Mutating a Minibinder Against a Reactive Intermediate/Imine Deaminase

The target is a reactive intermediate/imine deaminase from Actinomycetes, or possibly one domain of it. The site is a largely helical surface bordered by loops, with several acidic side chains and exposed stretches of backbone.

Target sequence: MSFTTITTRSAPSPAGAYSQGRRIGPFLQICGQIATDPATGAPLEADAAGQTRRVLEQLEAILGADGAGWDDVLMVRVYLASDDDFDAMDAAYRSVLAEPFPPRTTVTAGLAPGALIEVDALAVHT

The starting minibinder, 86 residues long: DEALAALDAFAADPEGEFDPEARAAVLRILGEEDQVEIYERYAALRRSDDEDDRERGQFILVLLHRVAFRQGNTALRDAIKRVLRQ

Predicted structure:
């Protein structure tokens, strides 16, 4: 089996040495996404709920570029700049995804300046 | 067909994707209007020889997939994924 690089103009171009997504066989790994303002390329100036929705929309675009969707997601990792944002993040997350929810890990971490949330996902084509 | 015109306009404006009010309006259209007619239009666009048409088709189909997924509409959900994999 060989790797396929997944790219879409509907998600931010990589800002470093990584791909938006990479697939081998049925397994698709999506890079960590932070909410990006498409007009400026800078982190989106929004609260945690707004940044969460934007991040999930970016992940969704990458899923779609590989012919996958939320129902293919096996694992979600959420990185918060502050645990004070957990409830706002979780509410916004519920507005995009639906049951049955994939497993999720949520932790706090140092993020890029301006980013309140970062999310990556692993999907399996079904 | 006013719904299709609104969807076409949204798909043609990549910055409009990031307007929460415009996006909410589009998601409402996708959940309330004739999903089969919408699917057929944007699946055809996704198969176009023109790259911009394919991107516009993909963009609407991704949102329709989210709506179908949230509605539990497995037939539409899976049909959309098959098109996107082409």
């Amino acid at each position: 089996m060989s790797f396929t690089t997944i790219t879409t103009r509907s998600a931010p171009s990589p800002a470093g040495a990584y791909s938006q997504g990479r697939r081998i066989g049925p397994f698709l790994q999506i890079c960590g996404q932070i909410a990006t303002d498409p007009a400026t390329g800078a982190p989106l100036e929004a609260d945690a709920a707004g940044q969460t929705r934007r991040v999930l929309e970016q992940l969704e675009a990458i899923l779609g570029a590989d012919g996958a969707g939320w129902d293919d997601v096996l694992m979600v990792r959420v990185y918060l700049a502050s645990d004070d944002d957990f409830d706002a993040m979780d509410a916004a997350y519920r507005s995009v995804l639906a049951e049955p929810f994939p497993p999720r890990t949520t932790v706090t971490a140092g993020l890029a300046p301006g980013a309140l949330i970062e999310v990556d996902a692993l999907a399996v084509h079904t | 067909d006013e719904a299709l015109a609104a969807l076409d306009a949204f798909a043609a404006d990549p910055e409009g994707e990031f307007d929460p009010e415009a996006r909410a309006a589009v998601l409402r259209i996708l959940g309330e209007e004739d999903q089969v007619e919408i699917y057929e239009r944007y699946a055809a666009l996704r198969r176009s020889d023109d790259e911009d048409d394919r991107e516009r088709g993909q963009f609407i189909l991704v949102l329709l997939h989210r709506v179908a997924f949230r509605q539990g509409n497995t037939a539409l959900r899976d049909a959309i994924k098959r098109v996107l994999r082409q």

Every structure and binding effect described here is computed, not measured. Each design is made from, and compared with, the baseline, the best design so far.

The first design, F18M + R23L + Q58N, brings a large predicted loss. The binder's Phe18 rests against target Pro38 and Arg54, and its Arg23 forms a salt bridge with target Glu57; neither replacement keeps a steady contact. Asn58, like the glutamine before it, only grazes the target. The missing contacts probably matter, but the mutations cannot be judged separately.

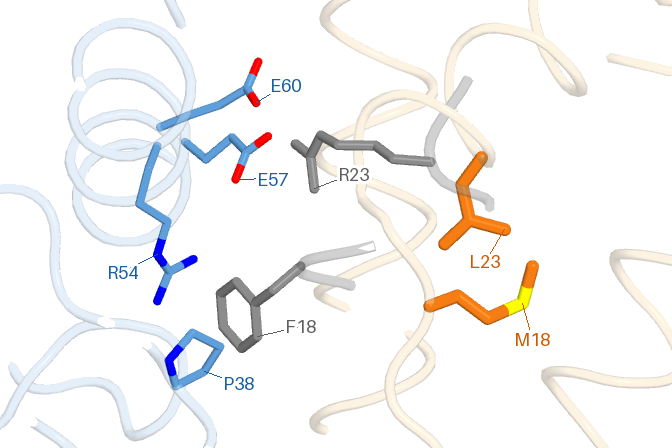
R23L and F18M near target Pro38, Arg54, Glu57 and Glu60, with old side chains gray, new ones orange and target residues blue. In every panel, a dashed line is a polar contact in that particular model; some don't hold up in repeat predictions, and the text doesn't count them.

With L7I + Q58F, predicted affinity increases. Binder position 7 makes no steady contact either way, whereas Phe58, on helix 4, lies against target Ala61, Gly64 and Ala65. Such small residues leave a shallow surface that a flat ring can cover, a plausible source of the gain, although Q58F is not tested alone. Both mutations enter the baseline.

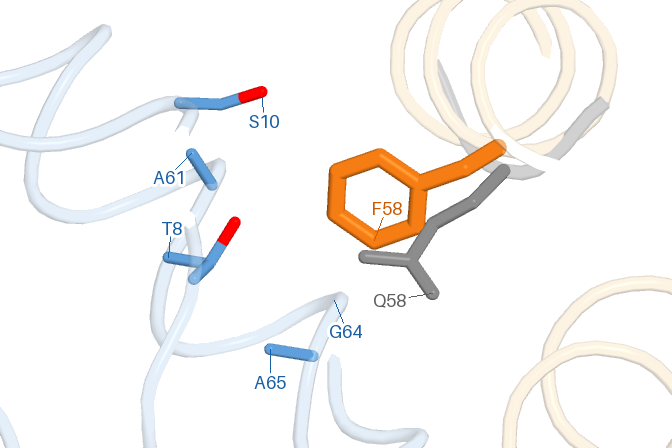
Q58F with target Thr8, Ser10, Ala61, Gly64 and Ala65.

V62I + H65Y ranks about level with the baseline. The binder's Tyr65 keeps the histidine's contact with target Gly69 and hydrogen bond to Asp71, and adds bonds to the backbone of Trp70 and Asp71. Ile62, however, only brushes target Glu60, against which the valine sits. The pair is not retained.

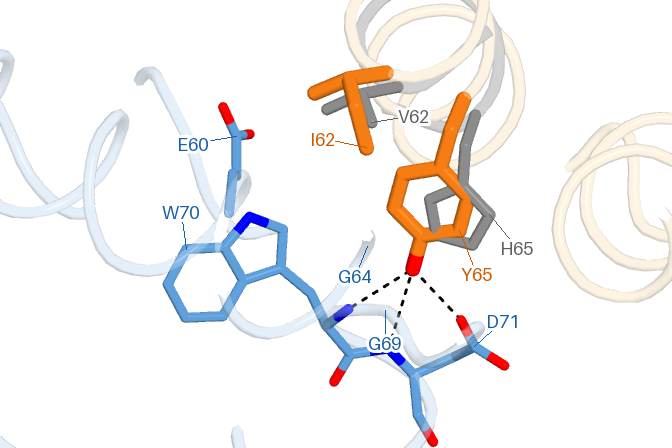
H65Y and V62I with target Glu60, Gly64, Gly69, Trp70 and Asp71.

F18Y + R23Y + F69Y leaves predicted affinity essentially unchanged. Binder Tyr23 still touches target Glu57 but cannot form the salt bridge, while Tyr18 gains a hydrogen bond to that glutamate. Tyr69 preserves the phenylalanine's packing on target Trp70, Asp71, Leu97 and Ala98 and bonds to the Ala98 backbone. Gains and losses may cancel, and the baseline stands.

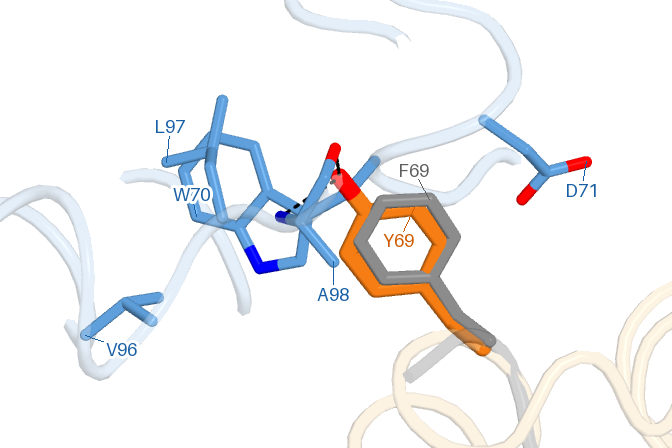
F69Y with target Trp70, Asp71, Val96, Leu97 and Ala98.

R66L makes the design far less likely to bind, by the model, which finds no reliable placement for it. The binder's Arg66 lies along target Glu60 and Val96 and pairs its charge with Glu60. Leucine is shorter and uncharged, so this single mutation suggests that reach and positive charge help anchor helix 4.

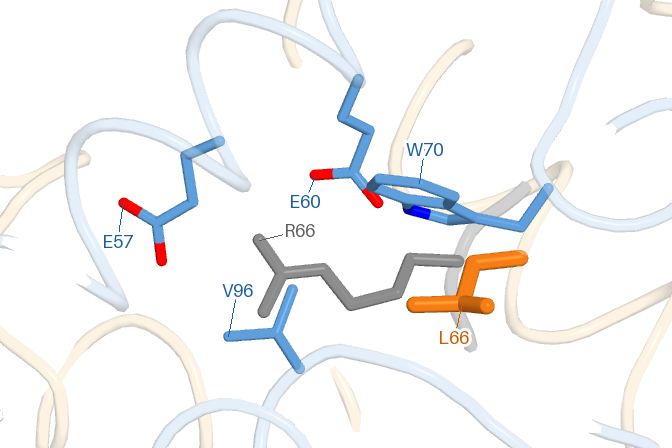
R66L with target Glu57, Glu60, Trp70 and Val96.

F58R + H65Q + R77K is predicted to bind more weakly. Binder Arg58 trades the ring's packing for a hydrogen bond to target Ser10, and Gln65 bonds to the backbone of target Gly69 instead of to Asp71. Since Lys77 keeps the arginine's salt bridge with Asp71, the two lost rings are the likelier causes.

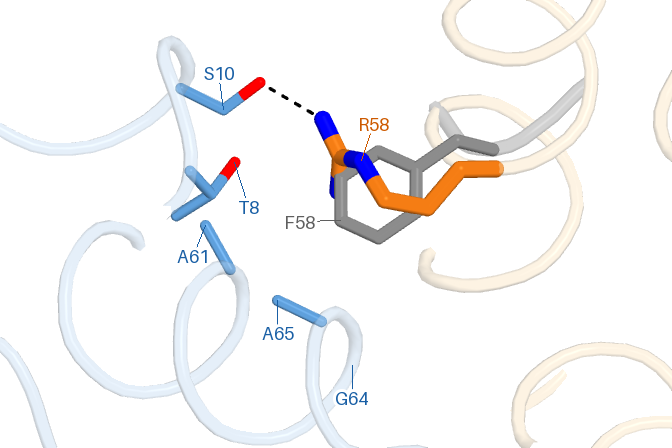
F58R with target Thr8, Ser10, Ala61, Gly64 and Ala65.

H65Y alone produces no clear predicted change and is set aside. The binder's tyrosine again adds hydrogen bonds to the backbone of target Trp70 and Asp71. Extra bonds need not pay, perhaps because polar groups must give up water to form them.

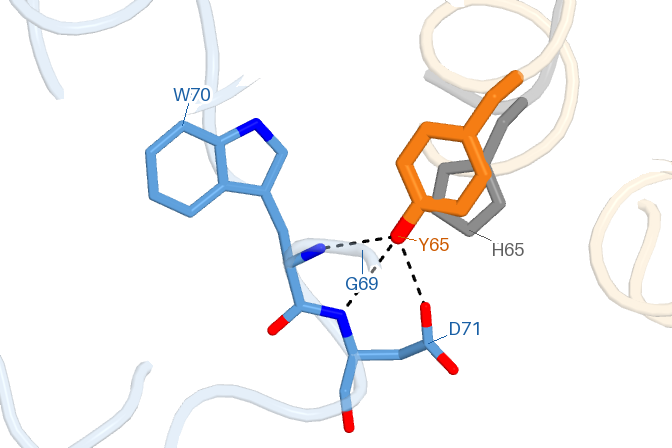
H65Y with target Gly69, Trp70 and Asp71.

F59R ranks higher and becomes the baseline. Neither side chain at binder position 59 touches the target steadily, but the binder's loop residues Glu17 and Phe18 now meet target Ser10, with Glu17 forming a hydrogen bond. The effect may be indirect, through the position of that loop or through added positive charge facing an acidic target.

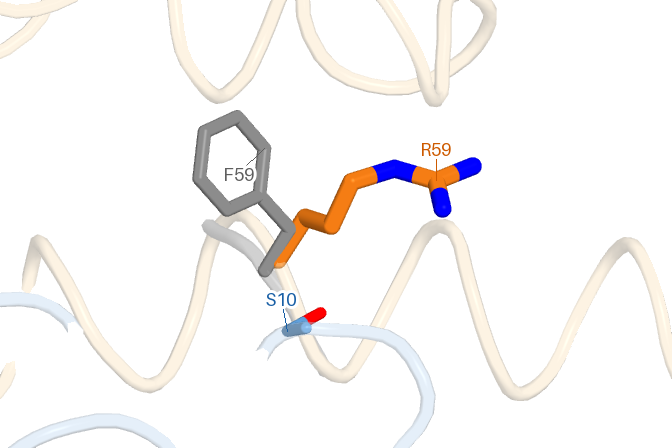
F59R with target Ser10.

For E40R + F69K the predicted loss is large, and the complex can no longer be modelled with confidence. Binder Glu40, on helix 3, has no steady contact to lose, but Phe69 covers the largely nonpolar patch of target Trp70, Leu97 and Ala98. A flexible, charged lysine seems a poor substitute there, though E40R may contribute.

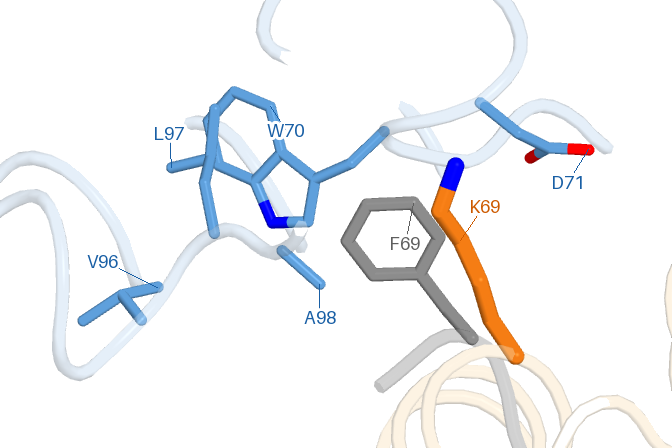
F69K with target Trp70, Asp71, Val96, Leu97 and Ala98.

Predicted affinity decreases with G57A. Binder position 57 stays clear of the target as either residue, although Leu84 on helix 5 loses its contact with target Gly64. The added methyl group might disturb the binder's own packing; the contacts offer no direct explanation.

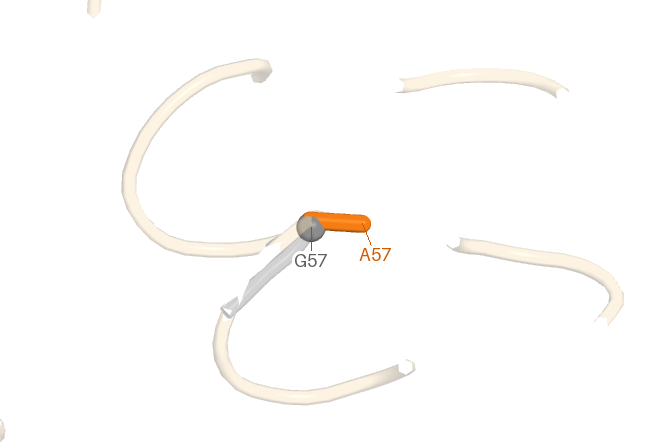
G57A, with no target residue near enough to be drawn.

R66W + R77Y + L84Q ranks far lower. The binder's salt bridges from Arg66 to target Glu60 and from Arg77 to target Asp71 are gone, as is Leu84's packing on target Gly64. The binder settles elsewhere, with Trp66 against target Ala15, Ile34 and Ala112, suggesting that the replaced residues together help specify the original placement.

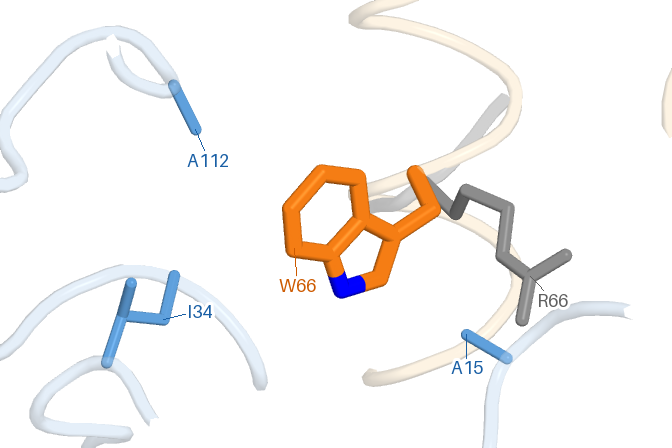
R66W with target Ala15, Ile34 and Ala112, the old binder laid onto the new pose.

E51P + F69Q is less likely to bind, according to the model. Binder Pro51 gives up a salt bridge with target Arg9, and Gln69 touches only target Asp71, leaving Trp70, Leu97 and Ala98. This fits a need for a ring at position 69, although the proline may share responsibility.

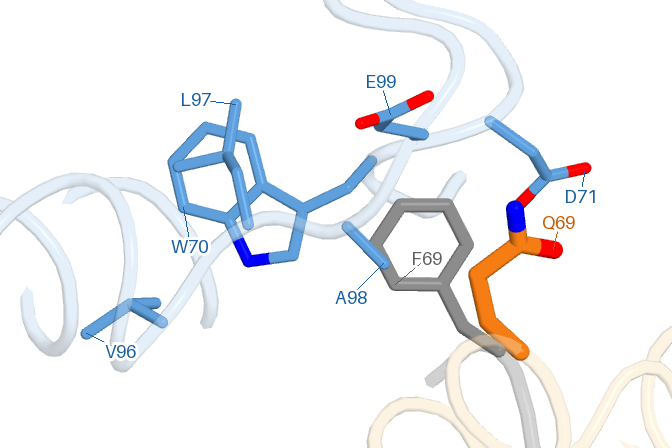
F69Q with target Trp70, Asp71, Val96, Leu97, Ala98 and Glu99.

With R23Y + E55R + R77D, predicted affinity falls steeply and no dependable pose emerges. The binder loses Arg23's salt bridges with target Glu57 and Glu60. In the baseline arrangement, Arg55 would also face target Arg9, and Asp77 would face target Asp71. R23Y appeared earlier in a design that held level, so repulsion from the two charge reversals is the stronger suspect.

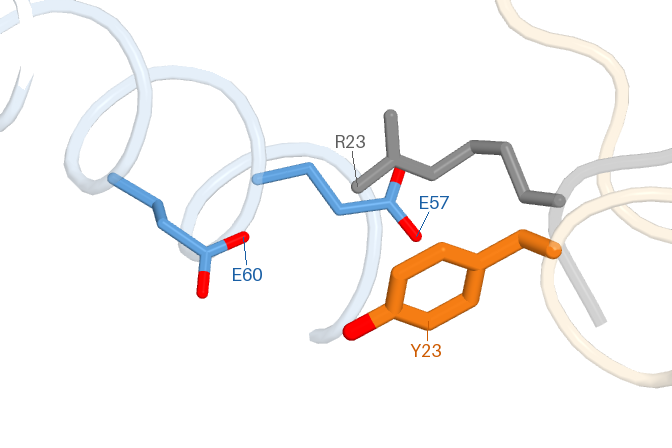
R23Y with target Glu57 and Glu60, the variant laid onto the earlier design's pose.

F18R + K81E likewise gives a large predicted loss and an uncertain placement. The binder's Lys81 bridges target Asp71 and Asp72, which would be expected to repel a glutamate. Arg18 replaces a ring lying on target Ser10, Pro38 and Arg54, bringing positive charge near that arginine. Either mutation could be responsible.

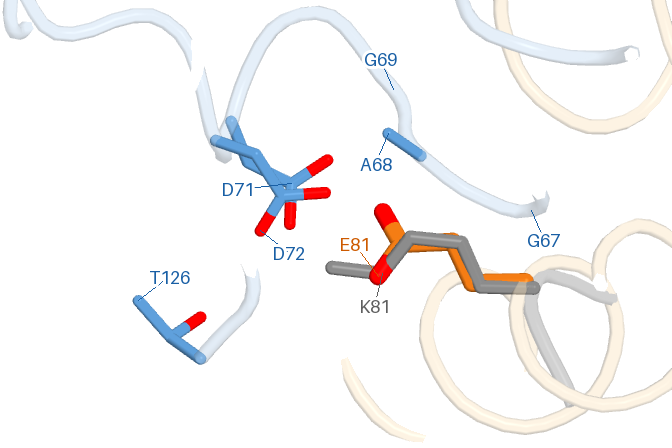
K81E with target Gly67, Ala68, Gly69, Asp71, Asp72 and Thr126, the variant laid onto the earlier design's pose.

V62I + H65Y + V83L is predicted to bind more tightly, and all three mutations are carried forward. Binder Ile62 shifts its contact from target Glu60 to Ala61, Tyr65 makes its backbone bonds to target Trp70 and Asp71, and Phe58 now reaches target Ser10. Position 83, on helix 5, has no steady target contact before or after. Because the first two mutations were neutral earlier, the gain may depend on Leu83 adjusting the binder's packing, or on Arg59 now being present.

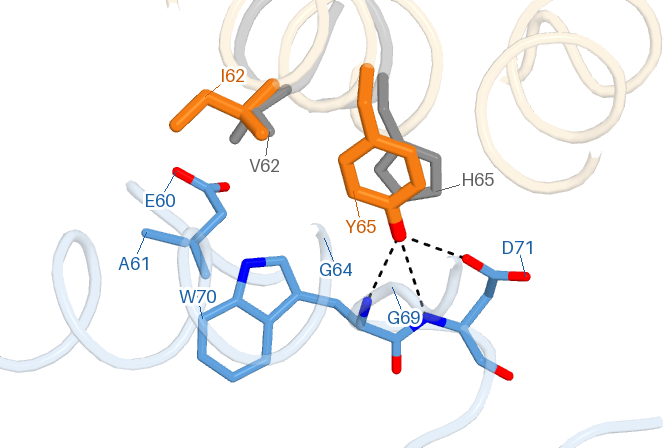
H65Y and V62I with target Glu60, Ala61, Gly64, Gly69, Trp70 and Asp71.

F58H + F69I ranks below this baseline. The binder's smaller, more polar His58 only skims target Gly64 and Ala65. Ile69 retains target Trp70 and Asp71 but loses Leu97 and Ala98. Both replacements cover less surface than phenylalanine, which probably accounts for the loss.

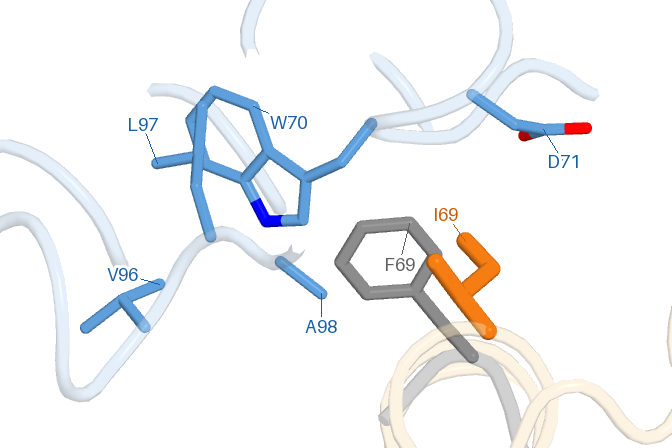
F69I with target Trp70, Asp71, Val96, Leu97 and Ala98.

F18L + Y65D is far less likely to bind, by the model, and yields no trustworthy pose. The binder gives up Phe18's ring, which now lies on target Ser10, Arg54 and Glu57, along with Tyr65's hydrogen bonds. Asp65 would also put negative charge beside target Asp71, though its share of the loss is not isolated.

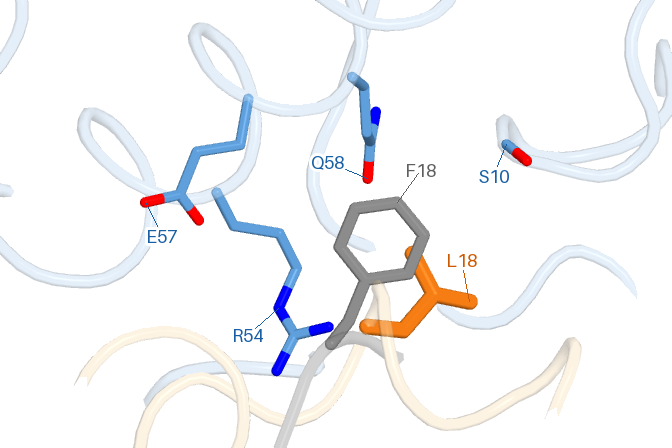
F18L with target Ser10, Arg54, Glu57 and Gln58.

F58L causes a sharp decrease in predicted affinity. Where the binder's phenylalanine spans target Ser10, Ala61, Gly64 and Ala65, leucine makes only glancing contact with Thr8 and Gly64. Hydrophobicity alone appears insufficient: this shallow surface seems to need a broad, nonpolar ring.

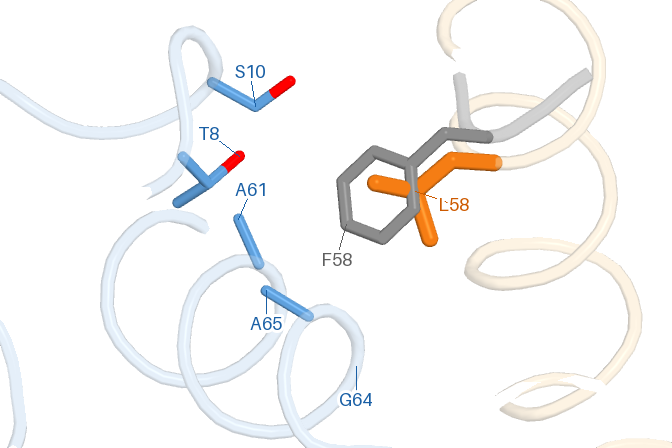
F58L with target Thr8, Ser10, Ala61, Gly64 and Ala65.

Y65V is predicted to bind much more weakly. Binder Val65 makes no steady contact, forfeiting the packing on target Gly69 and the hydrogen bonds to Trp70 and Asp71. The binder's nearby Phe69 also slips off target Trp70 and Leu97. A polar ring at position 65, whether histidine or tyrosine, thus seems to support its neighbors as well.

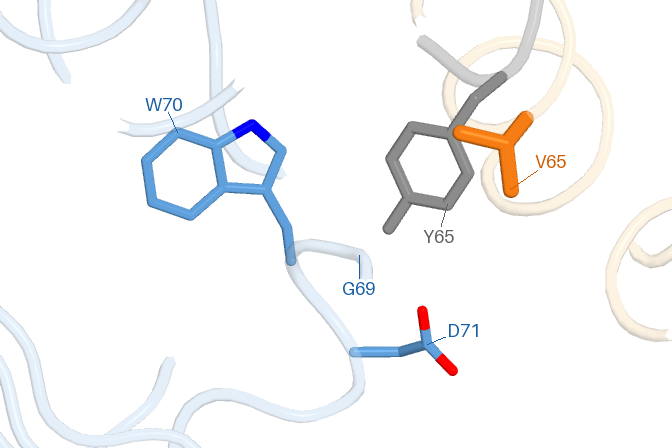
Y65V with target Gly69, Trp70 and Asp71.

The best design combines L7I + Q58F + F59R + V62I + H65Y + V83L. It ranks far above the starting binder, and its interface is predicted with confidence.

Final sequence: DEALAAIDAFAADPEGEFDPEARAAVLRILGEEDQVEIYERYAALRRSDDEDDRERGFRILILLYRVAFRQGNTALRDAIKRLLRQ

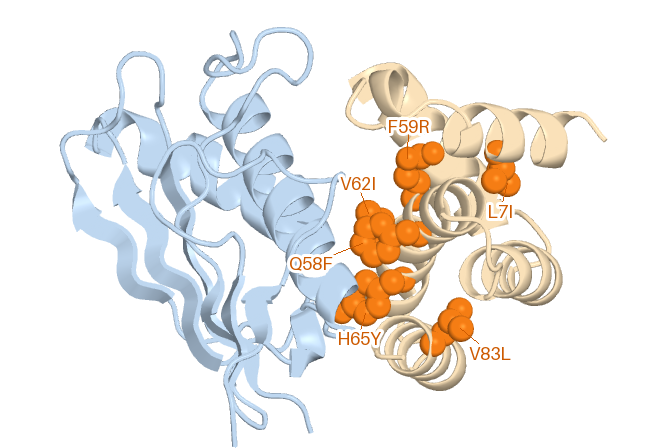
The whole final complex, with the target pale blue, the binder pale orange and side chains that differ from the start as orange spheres.

Against this target, the predictions favor aromatic rings along the binder's helix 4: phenylalanine at 58 over target Ala61, Gly64 and Ala65, tyrosine or histidine at 65 beside target Gly69 and Asp71, and phenylalanine or perhaps tyrosine at 69 over target Trp70, Leu97 and Ala98. A ring at binder position 18, near target Arg54, also seems preferred, though it is only ever changed alongside other residues.

Around these rings, the predictions favor positive side chains facing the target's acids: Arg66 at Glu60, Arg77 and Lys81 at Asp71 and Asp72, and less strictly Arg23 at Glu57. The binder's Arg70 bonds to the target backbone from Arg94 to Leu97 but is never varied. Away from direct contact, they favor Gly57 and Arg59, and possibly Leu83. They argue against aliphatic or flexible polar replacements for the rings, against removing Arg66, and against acidic residues facing the target's Asp71 and Asp72.